# Minibinder variants against 6-carboxy-5,6,7,8-tetrahydropterin synthase

Target, bacterial 6-carboxy-5,6,7,8-tetrahydropterin synthase: MAKHPLTRIEISKEYLNFSAGHFTIFSSVARENLHGHNFRVRCAVTAGIGADGMTFDYVVLKRVLRELCDALDERMLLPELSPYLRIERGDGMVFACFDRERIPFLERDVLLLPLRNVTIEELAELLLARLRDRPELIGADVRGIELGVSSGLGQWAYSTWESE

Starting minibinder: SKEEKEIRRLRKQVEKGLKYTQELAEETRAKLPKYAKEVAEAEAYVKKGMAFLKANKKVPLKTLKEMFEVLRPIIKFFEKALSQ

Modelled complex:
Amino acid sequence: MAKHPLTRIEISKEYLNFSAGHFTIFSSVARENLHGHNFRVRCAVTAGIGADGMTFDYVVLKRVLRELCDALDERMLLPELSPYLRIERGDGMVFACFDRERIPFLERDVLLLPLRNVTIEELAELLLARLRDRPELIGADVRGIELGVSSGLGQWAYSTWESE
Amino acid sequence: SKEEKEIRRLRKQVEKGLKYTQELAEETRAKLPKYAKEVAEAEAYVKKGMAFLKANKKVPLKTLKEMFEVLRPIIKFFEKALSQ
Repeated sequence: MAKHPLTRIEISKEYLNFSAGHFTIFSSVARENLHGHNFRVRCAVTAGIGADGMTFDYVVLKRVLRELCDALDERMLLPELSPYLRIERGDGMVFACFDRERIPFLERDVLLLPLRNVTIEELAELLLARLRDRPELIGADVRGIELGVSSGLGQWAYSTWESE
Repeated sequence: SKEEKEIRRLRKQVEKGLKYTQELAEETRAKLPKYAKEVAEAEAYVKKGMAFLKANKKVPLKTLKEMFEVLRPIIKFFEKALSQ
């Protein structure tokens, strides 16, 4: 197995963000009120340096990260896998049912995510999984990825993957 | 099992990689005709790879890794060519 030196490159650009509504669910009877954040995203990649002294194409990585952010932008994010939230659909509407409450949304405003809770921790894990699935990264010798999500000042959650 | 999950994940990656390679080849044909030979070779591999996966529901992990490693330099080449 031929090995090249590894380098770590961090991408932390202001355009890596998405504005979304959400609420955190604490129990069968407690949740936050609806609110939103401008979520920030940063990503660090560990990759091999090719024989030509170059790593993978950062322009492609930046574009992919932007697309992943854009997919969440301007949406009400709801946790499809929550044990406490039931989703009802009909007539172009989505209803988020929590305890005795039934919250109506237009279908175009909602994005159902395969998460148990819409938190920066679970968003980081989701985005990392989605990034790892992107074929644009196949051409790079990526050995590790660290993806961070923040909803505000001083609070970042990170998800990591490392190749064996 | 963990190996079964790895096979499913890698198979999905290879399928997406083949589709993406086709998209890159078409863009390269349109924008960079000097690479017509590389485009034809990539398209031939994509066609064979897609047909192989369609015909075979169960593919060994080793075979998927080999397909992934074939795609890697092809994708790297086209991405670099198109970014310049």

All structures and binding outcomes described here were predicted computationally, and none was measured.

## Binder helices 1 and 3 along target R132–A140

Trial 1 made the change F68→D in the binder and scored far below the starting design. F68, on helix 3, had rested against target I138, whereas the variant could not be placed on the target with confidence. A short, negatively charged side chain was probably a poor neighbour for that hydrophobic residue, particularly with target D141 close by in the sequence.

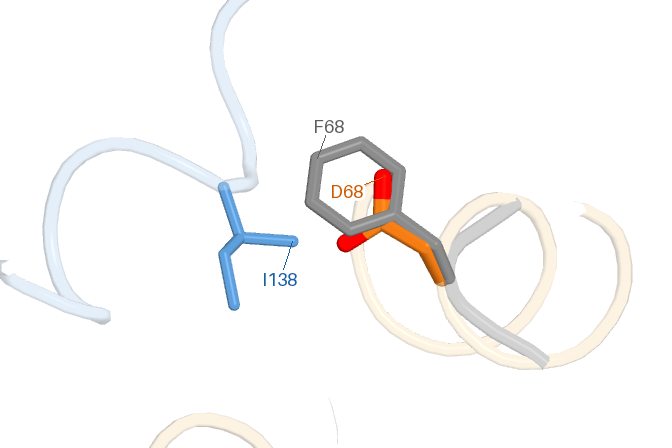
Binder F68→D beside target I138, with the old side chain in gray, the new one in orange and target residues in blue. Throughout, dashed lines are the polar contacts of just the one model drawn; some don't hold up in repeat predictions, and the text doesn't count them.

With R9→Y, trial 2 also scored far below the starting design. R9, on helix 1, had formed a salt bridge with target D133 and lain against target R132, despite their shared positive charge. Tyrosine removed the charge and added a rigid ring, and no reliable binding mode emerged. This trial alone did not show which of the two mattered more.

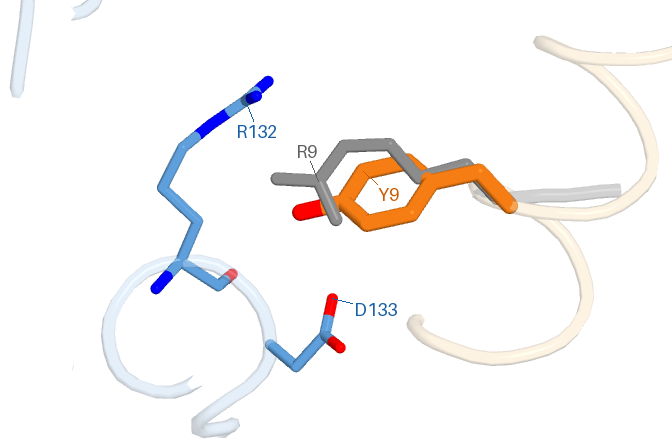
Binder R9→Y, laid onto the earlier pose, with target R132 and D133.

Trial 3 combined R9→W + L71→Y + R72→W and scored far below the starting design. On helix 3, L71 had only grazed target I138, but R72 had hydrogen-bonded to the backbone of target I138 and A140 while packing against I138 and G139. Tryptophan could hardly reproduce the several hydrogen-bond donors of arginine, and position 9 again received a ring. The predicted complex was uncertain, and the three effects could not be separated.

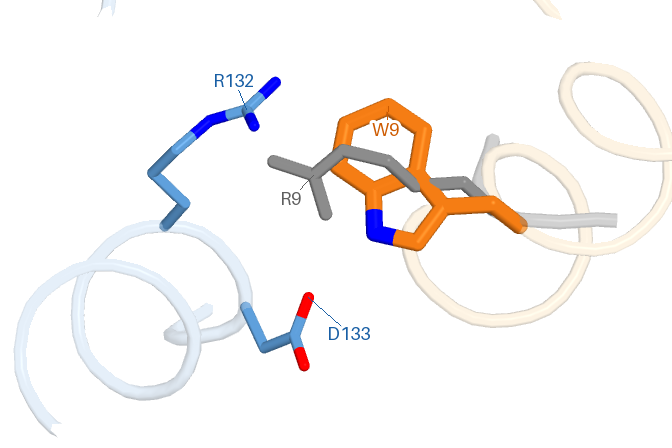
Binder R9→W, laid onto the earlier pose, with target R132 and D133.

The changes R72→P + K76→R + E79→L in trial 4 gave a variant that scored far below the starting design. K76 had lain against target G139, and E79 had made only marginal contact with target V60 and E136. No dependable placement was found for the variant. Proline was a plausible cause, since it cannot donate the hydrogen bonds of R72 and tends to disrupt helices, but it was not tested alone.

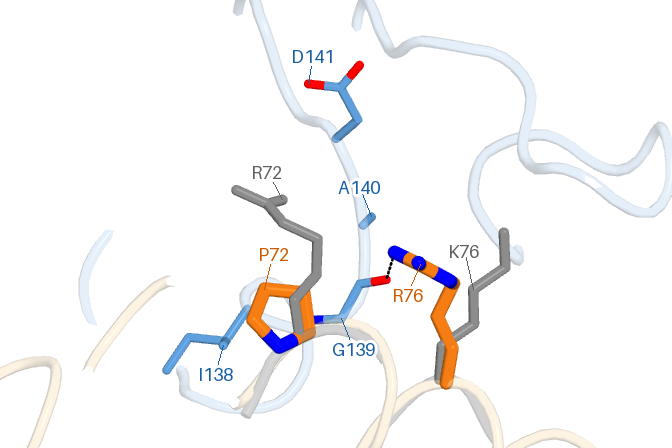
Binder R72→P + K76→R beside target I138, G139, A140 and D141.

In trial 5, Y20→N + R72→G + S83→K scored far below the starting design, which remained the current lead. Y20, on helix 1, had covered target P135 and E136, while S83 had scarcely reached target D57. The variant lacked both the ring at position 20 and the side chain at position 72, and its position on the target was unresolved. Those losses probably outweighed the peripheral change at position 83.

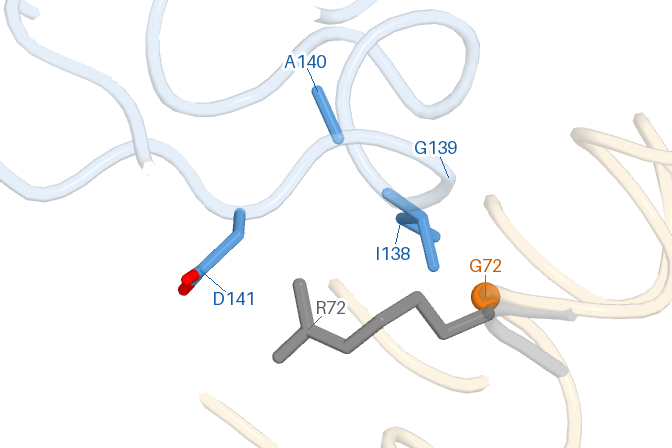
Binder R72→G, laid onto the earlier pose, with target I138 through D141.

## Binder position 20 and the target's P135–E136 patch

Trial 6 tested Y20→D alone, and it scored far below the current lead. The tyrosine ring had offered a broad surface to target P135 and E136, and with aspartate no convincing complex was predicted. Aspartate has little nonpolar surface to lay against a proline, and its charge may also have been repelled by target E136.

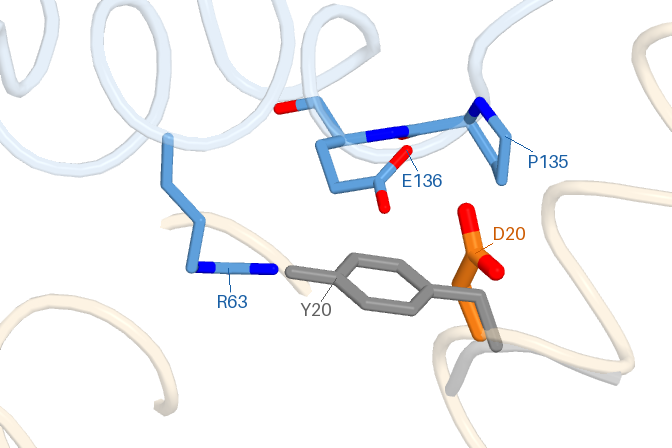
Binder Y20→D, laid onto the earlier pose, with target R63, P135 and E136.

Y20→F, in trial 7, scored above the current lead and was carried forward. Phenylalanine packed against target P135 and E136 just as tyrosine had, and elsewhere binder K80 gained a salt bridge with target D52. The hydroxyl was evidently dispensable, and a wholly nonpolar ring may have suited the proline better. The local contacts were unchanged, however, and did not themselves explain the gain.

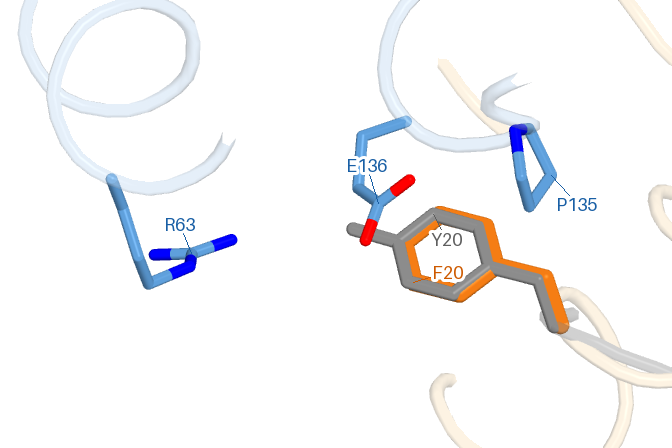
Binder Y20→F beside target R63, P135 and E136.

Trial 8 paired F20→Y + F68→W and scored far below the current lead. The two phenylalanines had contacted target P135 and E136 from position 20 and target I138 from position 68, but the variant had no well-defined placement. Because F20→Y merely restored the starting residue, this sequence was the starting design with F68→W alone. That implicated tryptophan, which was perhaps too bulky for the space beside target I138.

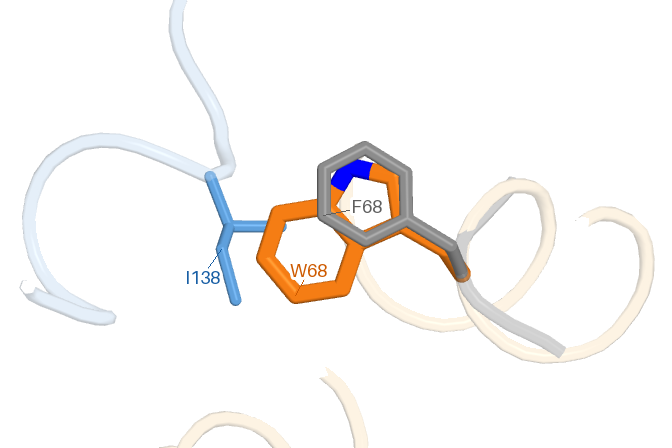
Binder F68→W, laid onto the earlier pose, with target I138.

The F20→R variant of trial 9 scored far below the current lead. Arginine could in principle have paired with target E136, but the prediction did not settle on a binding mode. Exchanging a flat ring for a flexible, charged chain probably gave up the packing against target P135, and a complementary charge did not compensate.

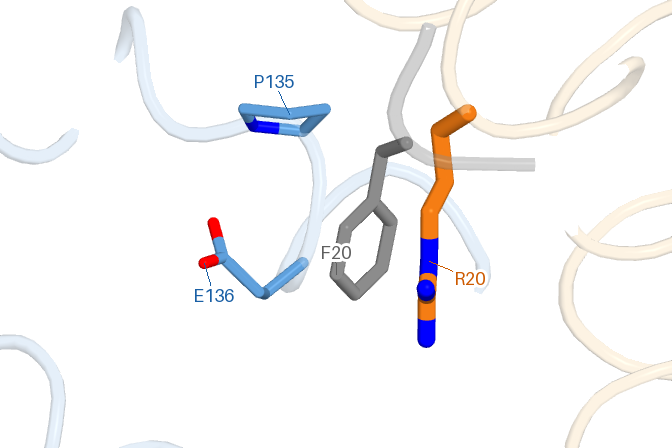
Binder F20→R beside target P135 and E136.

Trial 10 introduced F20→L + K80→Q and scored below the current lead. L20 still lay against target P135 and E136. On helix 3, the salt bridge from K80 to target D52 became a hydrogen bond from Q80, and binder E79 came to rest against target V60. Leucine was thus compatible with the interface, and the decline could have come from its smaller surface, the lost charge pair or both.

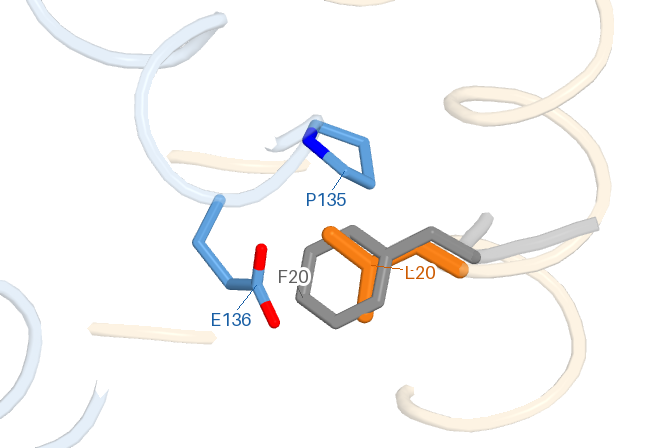
Binder F20→L beside target P135 and E136.

With F20→W, trial 11 scored far below the current lead. Phenylalanine had fitted against target P135 and E136, but the larger indole left the complex poorly defined, so aromatic character alone was not sufficient. Taken together, the variants suggested that position 20 needed an uncharged, largely hydrophobic side chain of limited size, with phenylalanine the best of those tried.

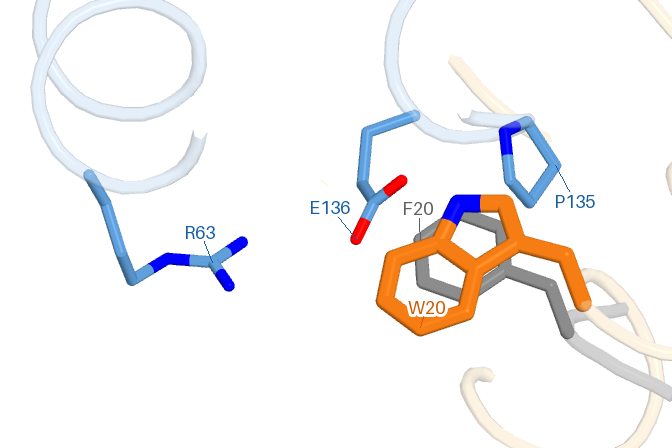
Binder F20→W beside target R63, P135 and E136.

## Binder helix 1 around target D133

In trial 12, R9→G + K16→Q + K80→S scored below the current lead. In that lead, R9 had sat near the like charge of target R132, and K80 had paired with target D52. Neither G9 nor S80 kept a consistent target contact. Q16 brushed target D133 and P135 as lightly as K16 had, and binder K12 gained packing against D133.

Loss of the salt bridge at position 80 was one possible cause, though it was not isolated. The interface persisted without a side chain at position 9, which suggested that ring bulk, and not just loss of arginine, had contributed to the earlier results there.

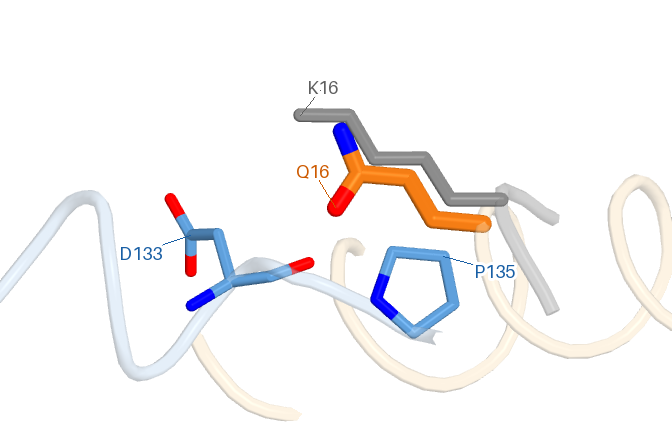
Binder K16→Q beside target D133 and P135.

Trial 13 made the changes K12→Y + R72→L and scored far below the current lead. K12 had formed a salt bridge with target D133, and R72 had hydrogen-bonded to the backbone of target I138 and A140 while lying against G139. Neither replacement could supply the same polar interaction, and the variant was not reliably placed. Every replacement of R72 had fared this badly, but each came with other changes, so its importance remained an inference.

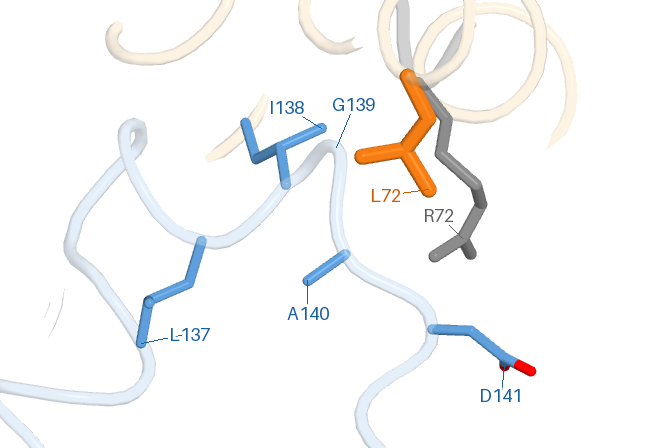
Binder R72→L, laid onto the earlier pose, with target L137 through D141.

The pair Q13→L + K16→A in trial 14 scored far above the current lead, and both changes were carried forward. Q13 had hydrogen-bonded to the backbone of target R132, whereas L13 packed against target D133 and I138. A16 sat against target P135, which the longer lysine had only skimmed.

Helix 1 now presented L13, A16 and F20 on successive turns, a nonpolar stripe that plausibly matched target P135 and I138. Predicted binding improved even though the Q13 hydrogen bond was lost, along with the one from binder R72 to target A140. Neither change was tested alone, so the credit belonged to the pair.

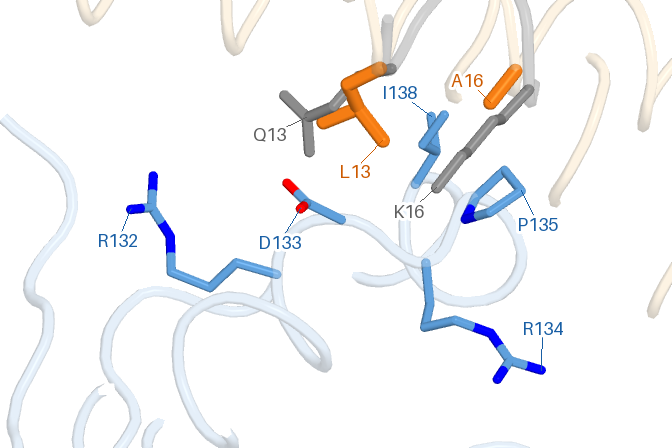
Binder Q13→L + K16→A beside target R132, D133, R134, P135 and I138.

## Binder helix 3 around positions 79 and 80

Trial 15, with L71→P + E79→D, scored below the current lead. L71 had lightly touched target I138, and E79 had done the same with target V60 and E136. The binder now adopted a different pose, in which P71 had no lasting target contact and D79 hydrogen-bonded to and packed against target Y84. Proline may have distorted helix 3, and the new contacts belonged to a less favorable arrangement overall.

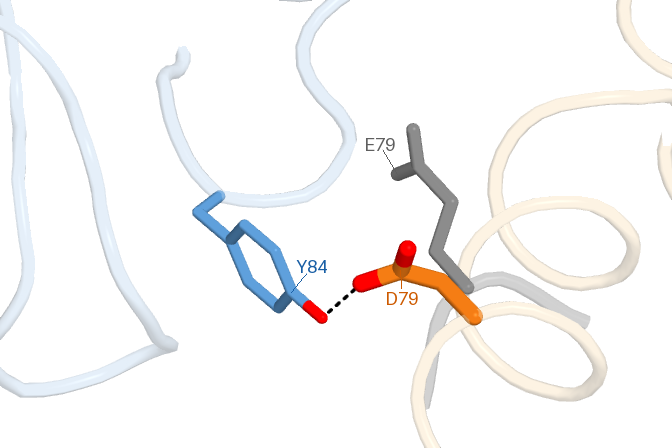
Binder E79→D beside target Y84, with the old binder laid onto the new pose.

K80→R, in trial 16, scored about level with the current lead and was not retained. Arginine formed a salt bridge with target D52, as lysine had. This loop residue appeared to accept either positively charged partner, with no clear benefit from the larger guanidinium group.

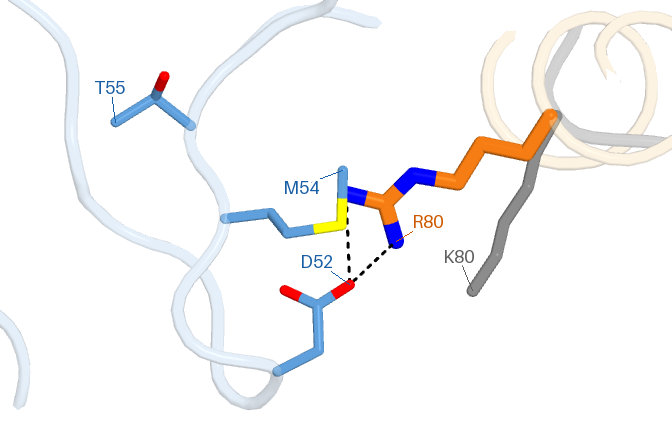
Binder K80→R beside target D52, M54 and T55.

Trial 17 combined F68→K + E79→Q + K80→F and scored above the current lead, so all three changes were kept. F80 exchanged the salt bridge with target D52 for packing against target M54, whose flexible, sulfur-containing side chain is a common partner for aromatic rings. Where E79 had hardly met target V60 and E136, Q79 hydrogen-bonded to the E136 backbone. The amide offered a donor and removed a negative charge near that acidic residue.

K68 made only glancing contact with target I138, against which F68 had packed, and binder R72 gained packing against target D141. A ring at position 68 was therefore not essential in this background. Lysine may have been tolerated because it is more flexible than tryptophan and lacks the negative charge of aspartate. The separate contributions of the three changes remained unknown.

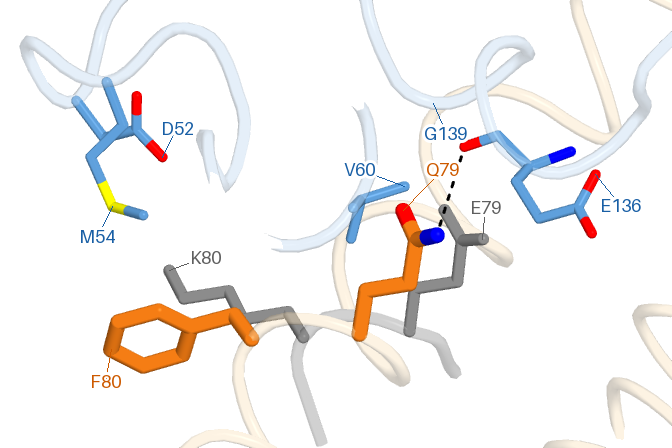
Binder E79→Q + K80→F beside target D52, M54, V60, E136 and G139.

## The interface as a whole

The best design overall came from trial 17 and had this sequence: SKEEKEIRRLRKLVEAGLKFTQELAEETRAKLPKYAKEVAEAEAYVKKGMAFLKANKKVPLKTLKEMKEVLRPIIKFFQFALSQ

It carried Q13→L + K16→A + Y20→F + F68→K + E79→Q + K80→F and scored far above the starting design, with a confidently predicted interface.

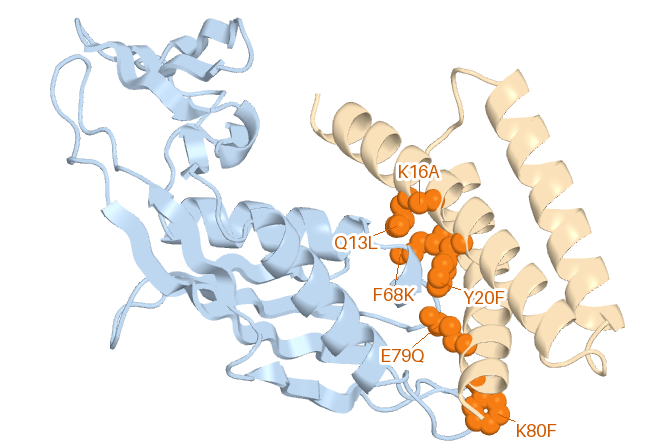
The whole final complex, with the target in pale blue, the binder in pale orange and side chains that differ from the start as orange spheres.

The predictions favored a nonpolar centre over target P135, I138 and G139. On binder helix 1, this meant an aliphatic residue at position 13 against target D133 and I138, a small one at position 16 against P135, and phenylalanine at position 20 over P135 and E136. On helix 3, I75, which was never varied, covered target I138 and G139, and F80 extended the packing to target M54. A positive residue at position 80 offered an alternative contact with target D52.

Around this centre, the favored design met the target's acidic residues with long, positive side chains. Binder R9 formed a salt bridge with target D133, despite the nearby target R132. Binder R72 paired with target D141 while lying along I138 and G139, and binder K76 paired with target D52 while packing against M54 and G139. A neutral amide at binder position 79 reached the backbone of target E136.

The predictions disfavored charged residues or tryptophan at binder position 20, aromatic rings at position 9, and aspartate or tryptophan at position 68. On the weaker evidence of combined changes, they also favored keeping R72 and leaving proline out of positions 71 and 72.